The target is a DUF7344 domain-containing protein from an unclassified member of the Halobacteriales. Its binding site is mostly helical, with a short strand and loops alongside, and mixes small nonpolar patches with charged side chains, most of them acidic.

Target sequence: MSSSGESADHSTVPEEVVADLLDSRRRCHLLAQLAASDGEALVEDLVAAVGAAEQNCGPSELDESTLGEVREEVFERHVPKLTATGVVEYDSMLDRLQLETPEVASRAAEELTDSGGNEVSQKQ

The starting design is a 76-residue minibinder: SFRVLMYYALRRLIPMLEDNGIDVEPLIEILNEDLEDIDVDEIFKKVQPYADSEELKQRIKLYKKYFIEILERYRQ

Co-folded model of the target and the binder:
């Protein structure tokens, strides 16, 4: 059964929670970038990576206004939701995030490539 | 459902508070009250002062923000 999804039903995040977590494109970027960093990263590095991914540029090309906006939203909306649901752990001493449920991050990455405003618009 | 979102987070919060010696009775309101009657600010005023480190205070604050966001969405 290791090849099926039966490994840990207690680790299965309810569909309603997953849907809520994936309901923000920025939160999906955050999860995807965290997964790309082997599941562990400093918040400041993630903020820069998320901003760069959204702007389709290098992190050094981001202006301070954009970084400030992303940082504020990450701390006010995304870190709380990700930690309260156990998908991410936050170490406030090190200002570091650790991914606890890689399957949710995989779905976040798929959301970014499959759906989003592929034709309708990138608004939102 | 919004109650599922809140219950899932409570399953993590309650043991964390108990492991740190904090009375979880104020959180019972979240389990038992209608969503429109829950006052997250009032509940967390009864919990936050007993946190004895900045790290624990920050962890509790994250849960508070989560519950506030959920209830704001419910009420819209």
């Amino acid at each position: 059964m290791s090849s099926s999804g039966e490994s840990a039903d207690h680790s299965t995040v309810p569909e309603e929670v997953v849907a809520d977590l994936l309901d923000s494109r920025r939160r999906c970027h955050l999860l995807a970038q965290l997964a790309a960093s082997d599941g562990e990263a400093l918040v400041e590095d993630l903020v820069a990576a998320v901003g760069a991914a959204e702007q389709n540029c290098g992190p050094s090309e981001l202006d301070e206004s954009t970084l400030g906006e992303v940082r504020e939203e990450v701390f006010e909306r995304h870190v709380p939701k990700l930690t309260a649901t156990g998908v991410v752990e936050y170490d406030s001493m090190l200002d570091r995030l650790q991914l606890e449920t890689p399957e949710v991050a995989s779905r976040a990455a798929e959301e970014l490539t499959d759906s989003g405003g592929n034709e309708v618009s990138q608004k939102q | 459902s919004f109650r599922v979102l809140m219950y899932y987070a409570l399953r993590r919060l309650i043991p964390m508070l108990e492991d740190n010696g904090i009375d979880v009775e104020p959180l019972i309101e979240i389990l038992n009250e209608d969503l429109e009657d829950i006052d997250v600010d009032e509940i967390f005023k009864k919990v936050q002062p007993y946190a004895d480190s900045e790290e624990l205070k920050q962890r509790i604050k994250l849960y508070k923000k989560y519950f506030i966001e959920i209830l704001e969405r419910y009420r819209q």

The binder meets the site with two helices. Helix 1 lies against the target's Val13 to Asp20 stretch and reaches over to Thr85, while helix 4 covers target residues from Glu76 to Thr85. All structures and outcomes here are computed predictions, and none has been checked by experiment. Each mutant is built on, and compared with, the best design so far, called the incumbent.

## Mutant 1: F44M

Binder Phe44, in helix 3, has no lasting contact with the target. With F44M, predicted affinity holds about level. Methionine makes no lasting contact either, which probably explains the indifference, and the starting design remains the incumbent.

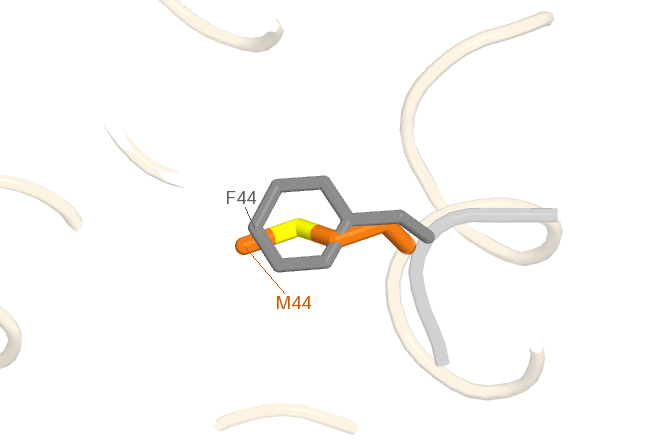
F44M, with the old side chain gray and the new one orange; target residues, blue in other close-ups, are too distant to be drawn. Each close-up shows one of several predicted models, with close polar atoms joined by dashes; the text counts only contacts that most of the models share.

## Mutant 2: V24T and Y63F

V24T alters a helix 2 residue outside the interface, and Y63F removes the hydroxyl from a helix 4 ring resting on target Ala84. Predicted affinity rises, and both changes are carried forward.

Binder Thr24 stays off the target and Phe63 still meets target Ala84. Elsewhere, binder Gln58 gains contact with target Tyr90, while binder Ala9 loosens against Ala84. A less polar ring may seat helix 4 better, but neither change can be credited alone.

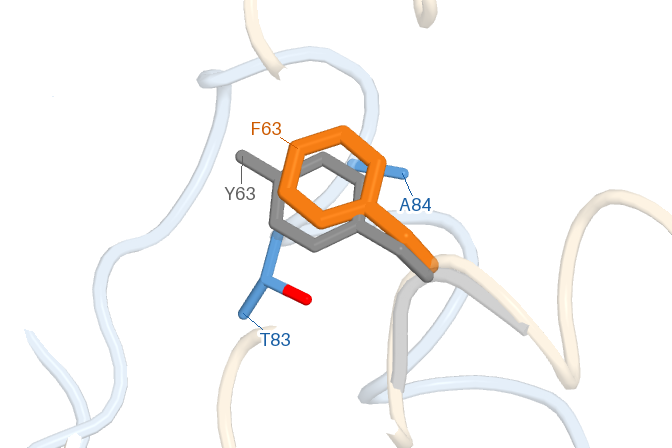
Y63F beside target Thr83 and Ala84.

## Mutant 3: A9G and L62V

Two binder side chains shrink: Ala9, which only grazes target Ala84, and Leu62, which sits on target Val79, Pro80 and Thr83. Predicted affinity falls sharply.

Gly9 has no stable partner, and Val62 trades target Val79 for Ala84. The salt bridge from binder Arg12 to target Glu89 also disappears, and new contacts elsewhere do not compensate. Shorter reach may be responsible, as may the poorer helix-forming tendency of glycine and valine.

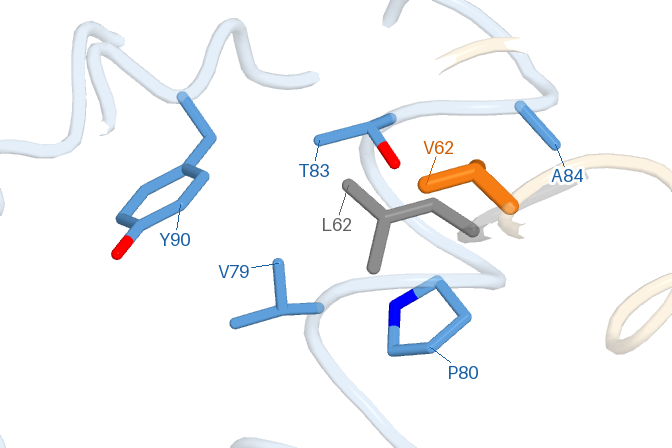
L62V among target Val79, Pro80, Thr83, Ala84 and Tyr90.

## Mutant 4: L5F and F63Y

L5F enlarges a helix 1 residue lying against target Glu16, Val17 and Asp20, while F63Y restores the hydroxyl near target Ala84. The result is a large fall in predicted affinity, with no reliable bound arrangement. Since the starting design accommodates Tyr63, suspicion leans toward the bulk of Phe5.

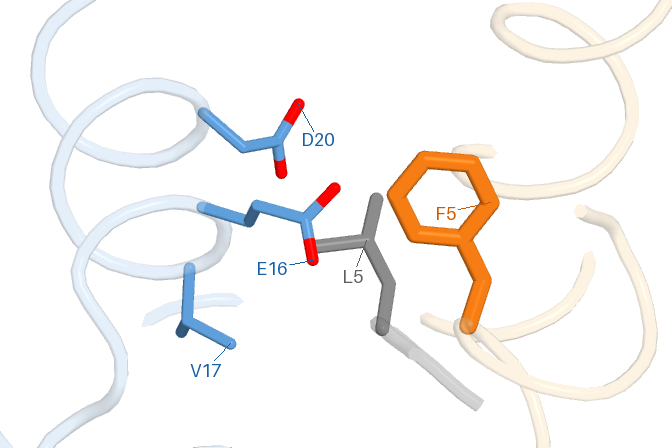
L5F overlaid on the incumbent's pose, near target Glu16, Val17 and Asp20.

## Mutant 5: Y66H

In helix 4, Tyr66 covers target Lys81, Ala84 and Thr85. Y66H alone makes predicted affinity fall steeply, and the binder can no longer be placed with confidence. Histidine's smaller, more polar ring is probably a poor cover for the methyl groups and lysine stalk of this patch.

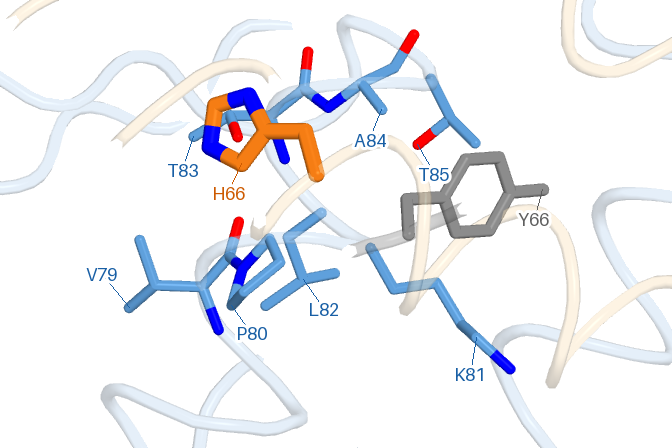
Y66H overlaid on the incumbent's pose, with target residues Val79 through Thr85.

## Mutant 6: Y8V and Q58S

Tyr8 in helix 1 spans target Val13, Pro14, Val17 and Thr85, and Gln58 in helix 4 touches target Tyr90 and Ser92. When both are shortened, predicted affinity falls a long way. The docking becomes too uncertain to read. Lost packing surface is a plausible cause at either position.

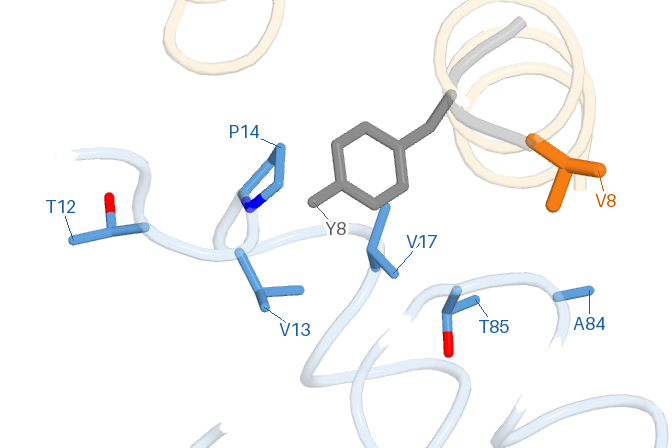
Y8V with target residues including Val13, Pro14, Val17 and Thr85.

## Mutant 7: L62I

L62I swaps in an isomer of the leucine that contacts target Val79, Pro80 and Thr83. Predicted affinity falls heavily.

Ile62 touches target Pro80 and Ala84 but misses Val79 and Thr83, and binder Gln58 parts from target Tyr90. Valine here also misses Val79. Both replacements branch next to the backbone, which suggests that this spot needs leucine's shape as well as its hydrophobicity.

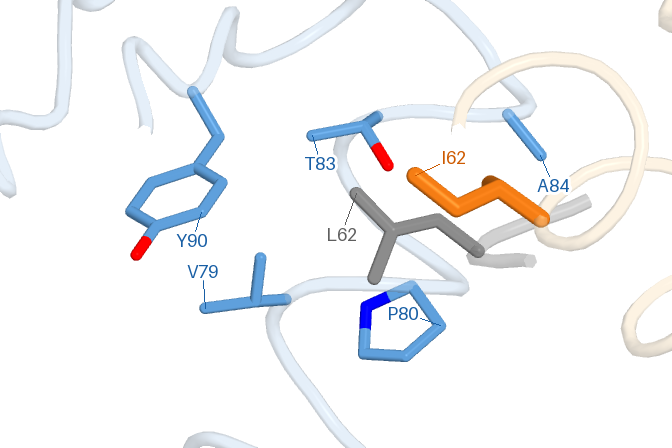
L62I among target Val79, Pro80, Thr83, Ala84 and Tyr90.

## Mutant 8: R73K

Arg73 in helix 4 forms a salt bridge with target Asp20 and lies near the like charge of target Lys81. R73K leaves predicted affinity essentially unchanged. Lysine reproduces both interactions, so either positive side chain seems to serve. The incumbent keeps arginine.

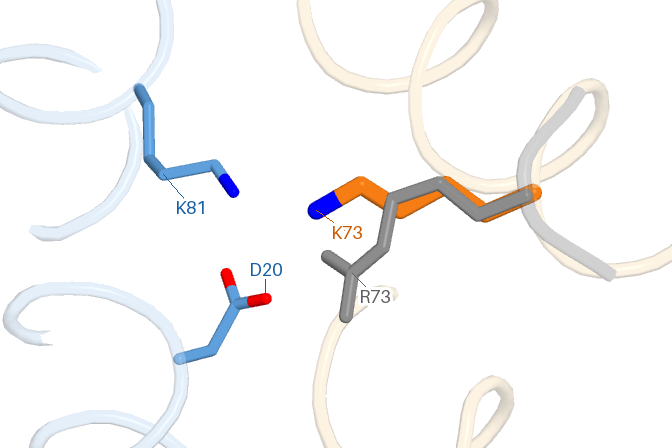
R73K near target Asp20 and Lys81.

## Mutant 9: V4N and L5H

Two neighbors in helix 1 turn polar: Val4, which touches target Glu16, and Leu5, which touches target Glu16, Val17 and Asp20. Predicted affinity falls far below the incumbent's.

Asn4 hydrogen-bonds to target Glu16 and His5 keeps leucine's partners, so the contacts alone do not explain the loss. One possibility is the cost of stripping water from polar groups as they enter the interface.

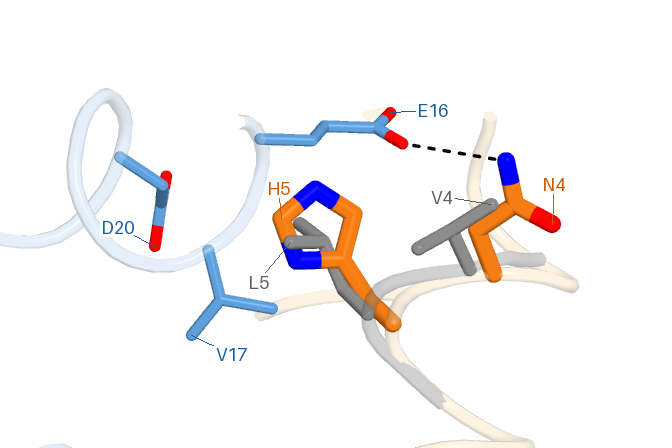
V4N and L5H against target Glu16, Val17 and Asp20.

## Mutant 10: K65G and Y66W

Lys65 in helix 4 pairs with target Glu76 and leans on Pro80, while its neighbor Tyr66 lies over target Lys81, Ala84 and Thr85. Changing them to glycine and tryptophan brings a steep fall in predicted affinity.

Gly65 loses both partners, Trp66 loses target Lys81, and binder Leu62 slips off target Val79, although helix 1 picks up contacts. The missing salt bridge, a more flexible helix and an oversized ring could all contribute.

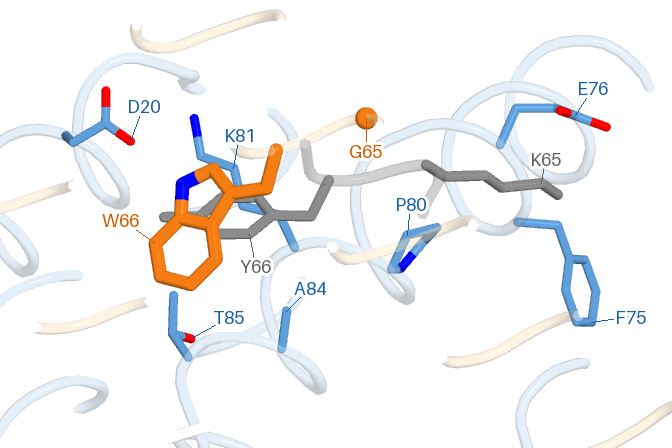
K65G and Y66W with target residues including Glu76, Pro80, Lys81, Ala84 and Thr85.

## Mutant 11: L5E and F63M

L5E replaces the leucine facing target Glu16, Val17 and Asp20, and F63M replaces the ring on target Ala84. Predicted affinity falls drastically, and no trustworthy complex emerges. Repulsion between binder Glu5 and the target's acids is a likely factor, though methionine's share is unknown.

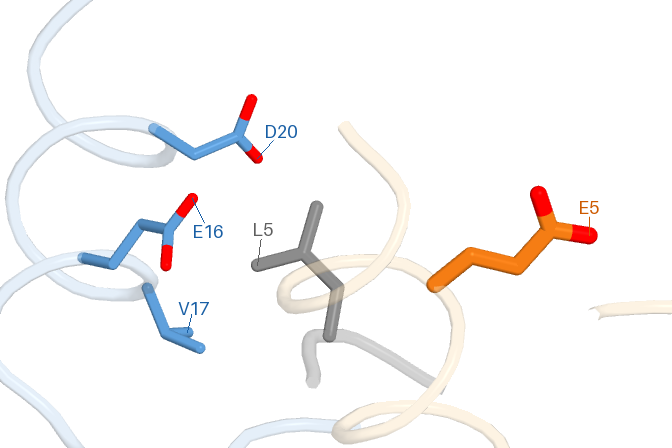
L5E beside target Glu16, Val17 and Asp20.

## Mutant 12: E55D

Glu55 in helix 4 just brushes target Ser92. After E55D, predicted affinity stays about where it was, and the change is not kept. Aspartate offers the same charge and the same glancing contact, as might be expected at the rim of an interface.

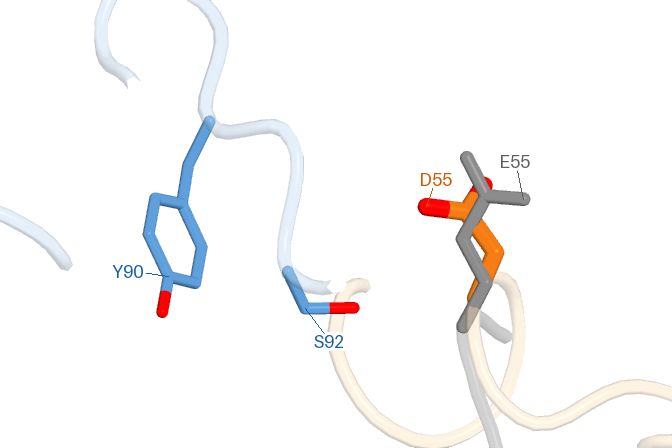
E55D near target Tyr90 and Ser92.

## Mutant 13: L5D and Q58S

Aspartate takes the place of binder Leu5, against target Glu16, Val17 and Asp20, and serine that of binder Gln58, against target Tyr90 and Ser92. A large fall in predicted affinity follows, leaving the binder's position unresolved.

Asp5 would bring negative charge to an acidic patch, and Ser58 may be too short to pack. Every mutant lacking Leu5 fares badly, hinting that a medium-sized aliphatic group fits best, but each carries a second change.

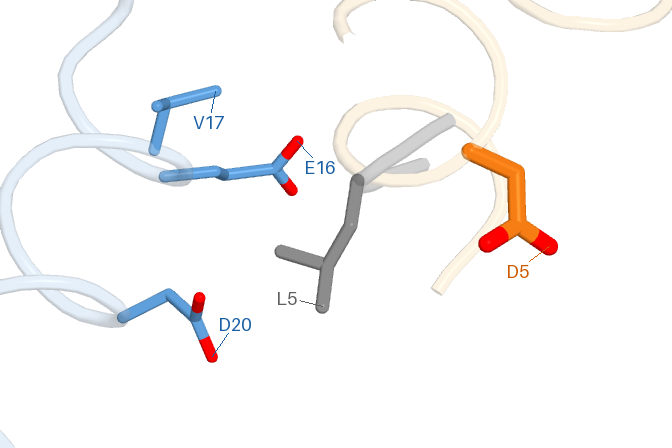
L5D beside target Glu16, Val17 and Asp20.

## Mutant 14: Y8E

Y8E substitutes an acid for the ring that bridges target Val13, Pro14, Val17 and Thr85. Predicted affinity falls sharply. Glu8 retains target Pro14 and Val17 but gives up Val13 and Thr85. A narrow, charged side chain appears ill suited to this largely nonpolar surface.

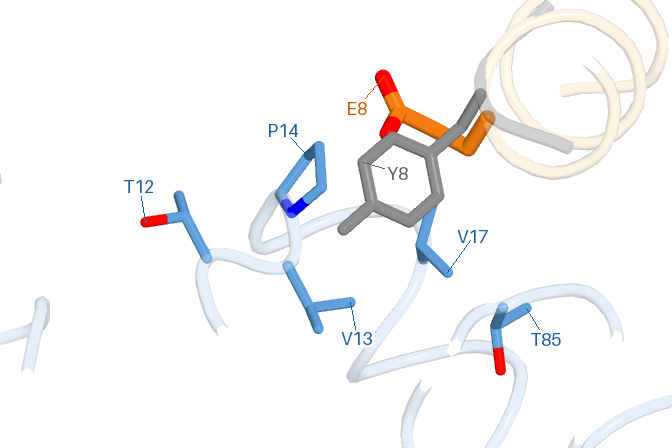
Y8E with target Thr12, Val13, Pro14, Val17 and Thr85.

## Mutant 15: Y8K

Y8K puts a positive charge where tyrosine meets target Val13, Pro14, Val17 and Thr85. Predicted affinity falls by a wide margin, with no dependable binding geometry. Both charges fare poorly here, as does valine in a double mutant, so the broad aromatic ring is probably what matters.

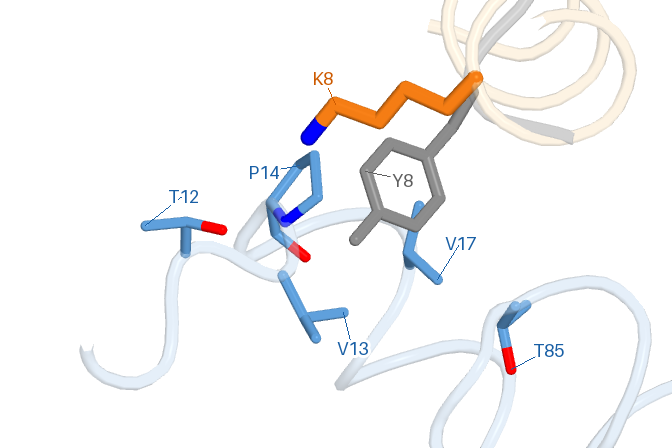
Y8K overlaid on the incumbent's pose, with target Thr12, Val13, Pro14, Val17 and Thr85.

## Mutant 16: Q58I

Q58I exchanges the glutamine on target Tyr90 and Ser92 for a branched hydrocarbon. Predicted affinity rises, making this mutant the incumbent. Ile58 keeps the same partners, and binder Ala9 settles back onto target Ala84. A nonpolar side chain likely complements the target's tyrosine ring better than an amide does.

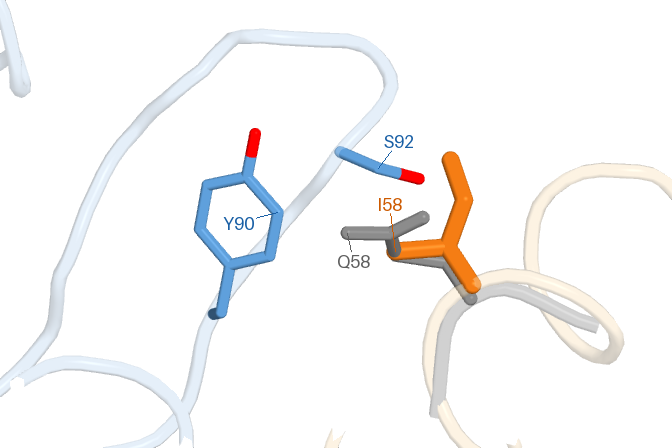
Q58I against target Tyr90 and Ser92.

## What the target wants

The best design is mutant 16, which carries V24T, Q58I and Y63F and has far higher predicted affinity than the start.

Final sequence: SFRVLMYYALRRLIPMLEDNGIDTEPLIEILNEDLEDIDVDEIFKKVQPYADSEELKIRIKLFKKYFIEILERYRQ

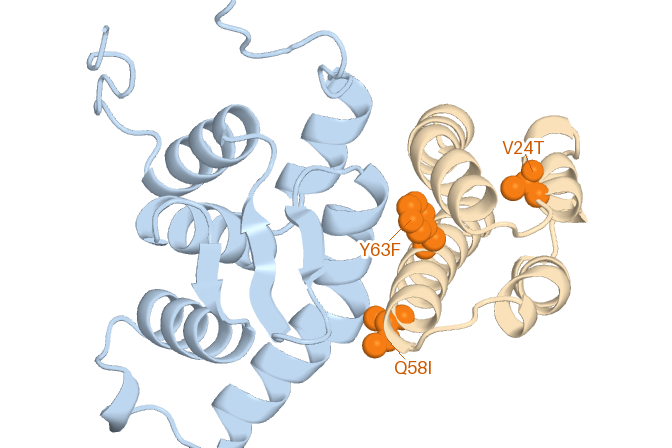
The final complex, with the target pale blue, the binder pale orange and side chains that differ from the start as orange spheres.

The predictions favor a closely fitted nonpolar and aromatic core. Single changes give the clearest support to binder Tyr8 on the target's Val13, Pro14 and Val17, binder Leu62 on the target's Val79 and Pro80, and binder Tyr66 on the target's Lys81, Ala84 and Thr85. They also favor isoleucine over glutamine at binder position 58, against target Tyr90. Binder Leu5 and Phe63 look worth keeping, though that evidence comes from paired changes.

Around this core, the modelled complex pairs binder Arg12, Lys65, Glu69 and Arg73 with target Glu89, Glu76, Lys81 and Asp20, respectively. Swaps that preserve charge are tolerated at binder positions 55 and 73. The predictions argue against charge at binder position 8, branching next to the backbone at 62 and histidine at 66. With less certainty, they also discourage polar or bulky residues at 5 and glycine in the contacting helices.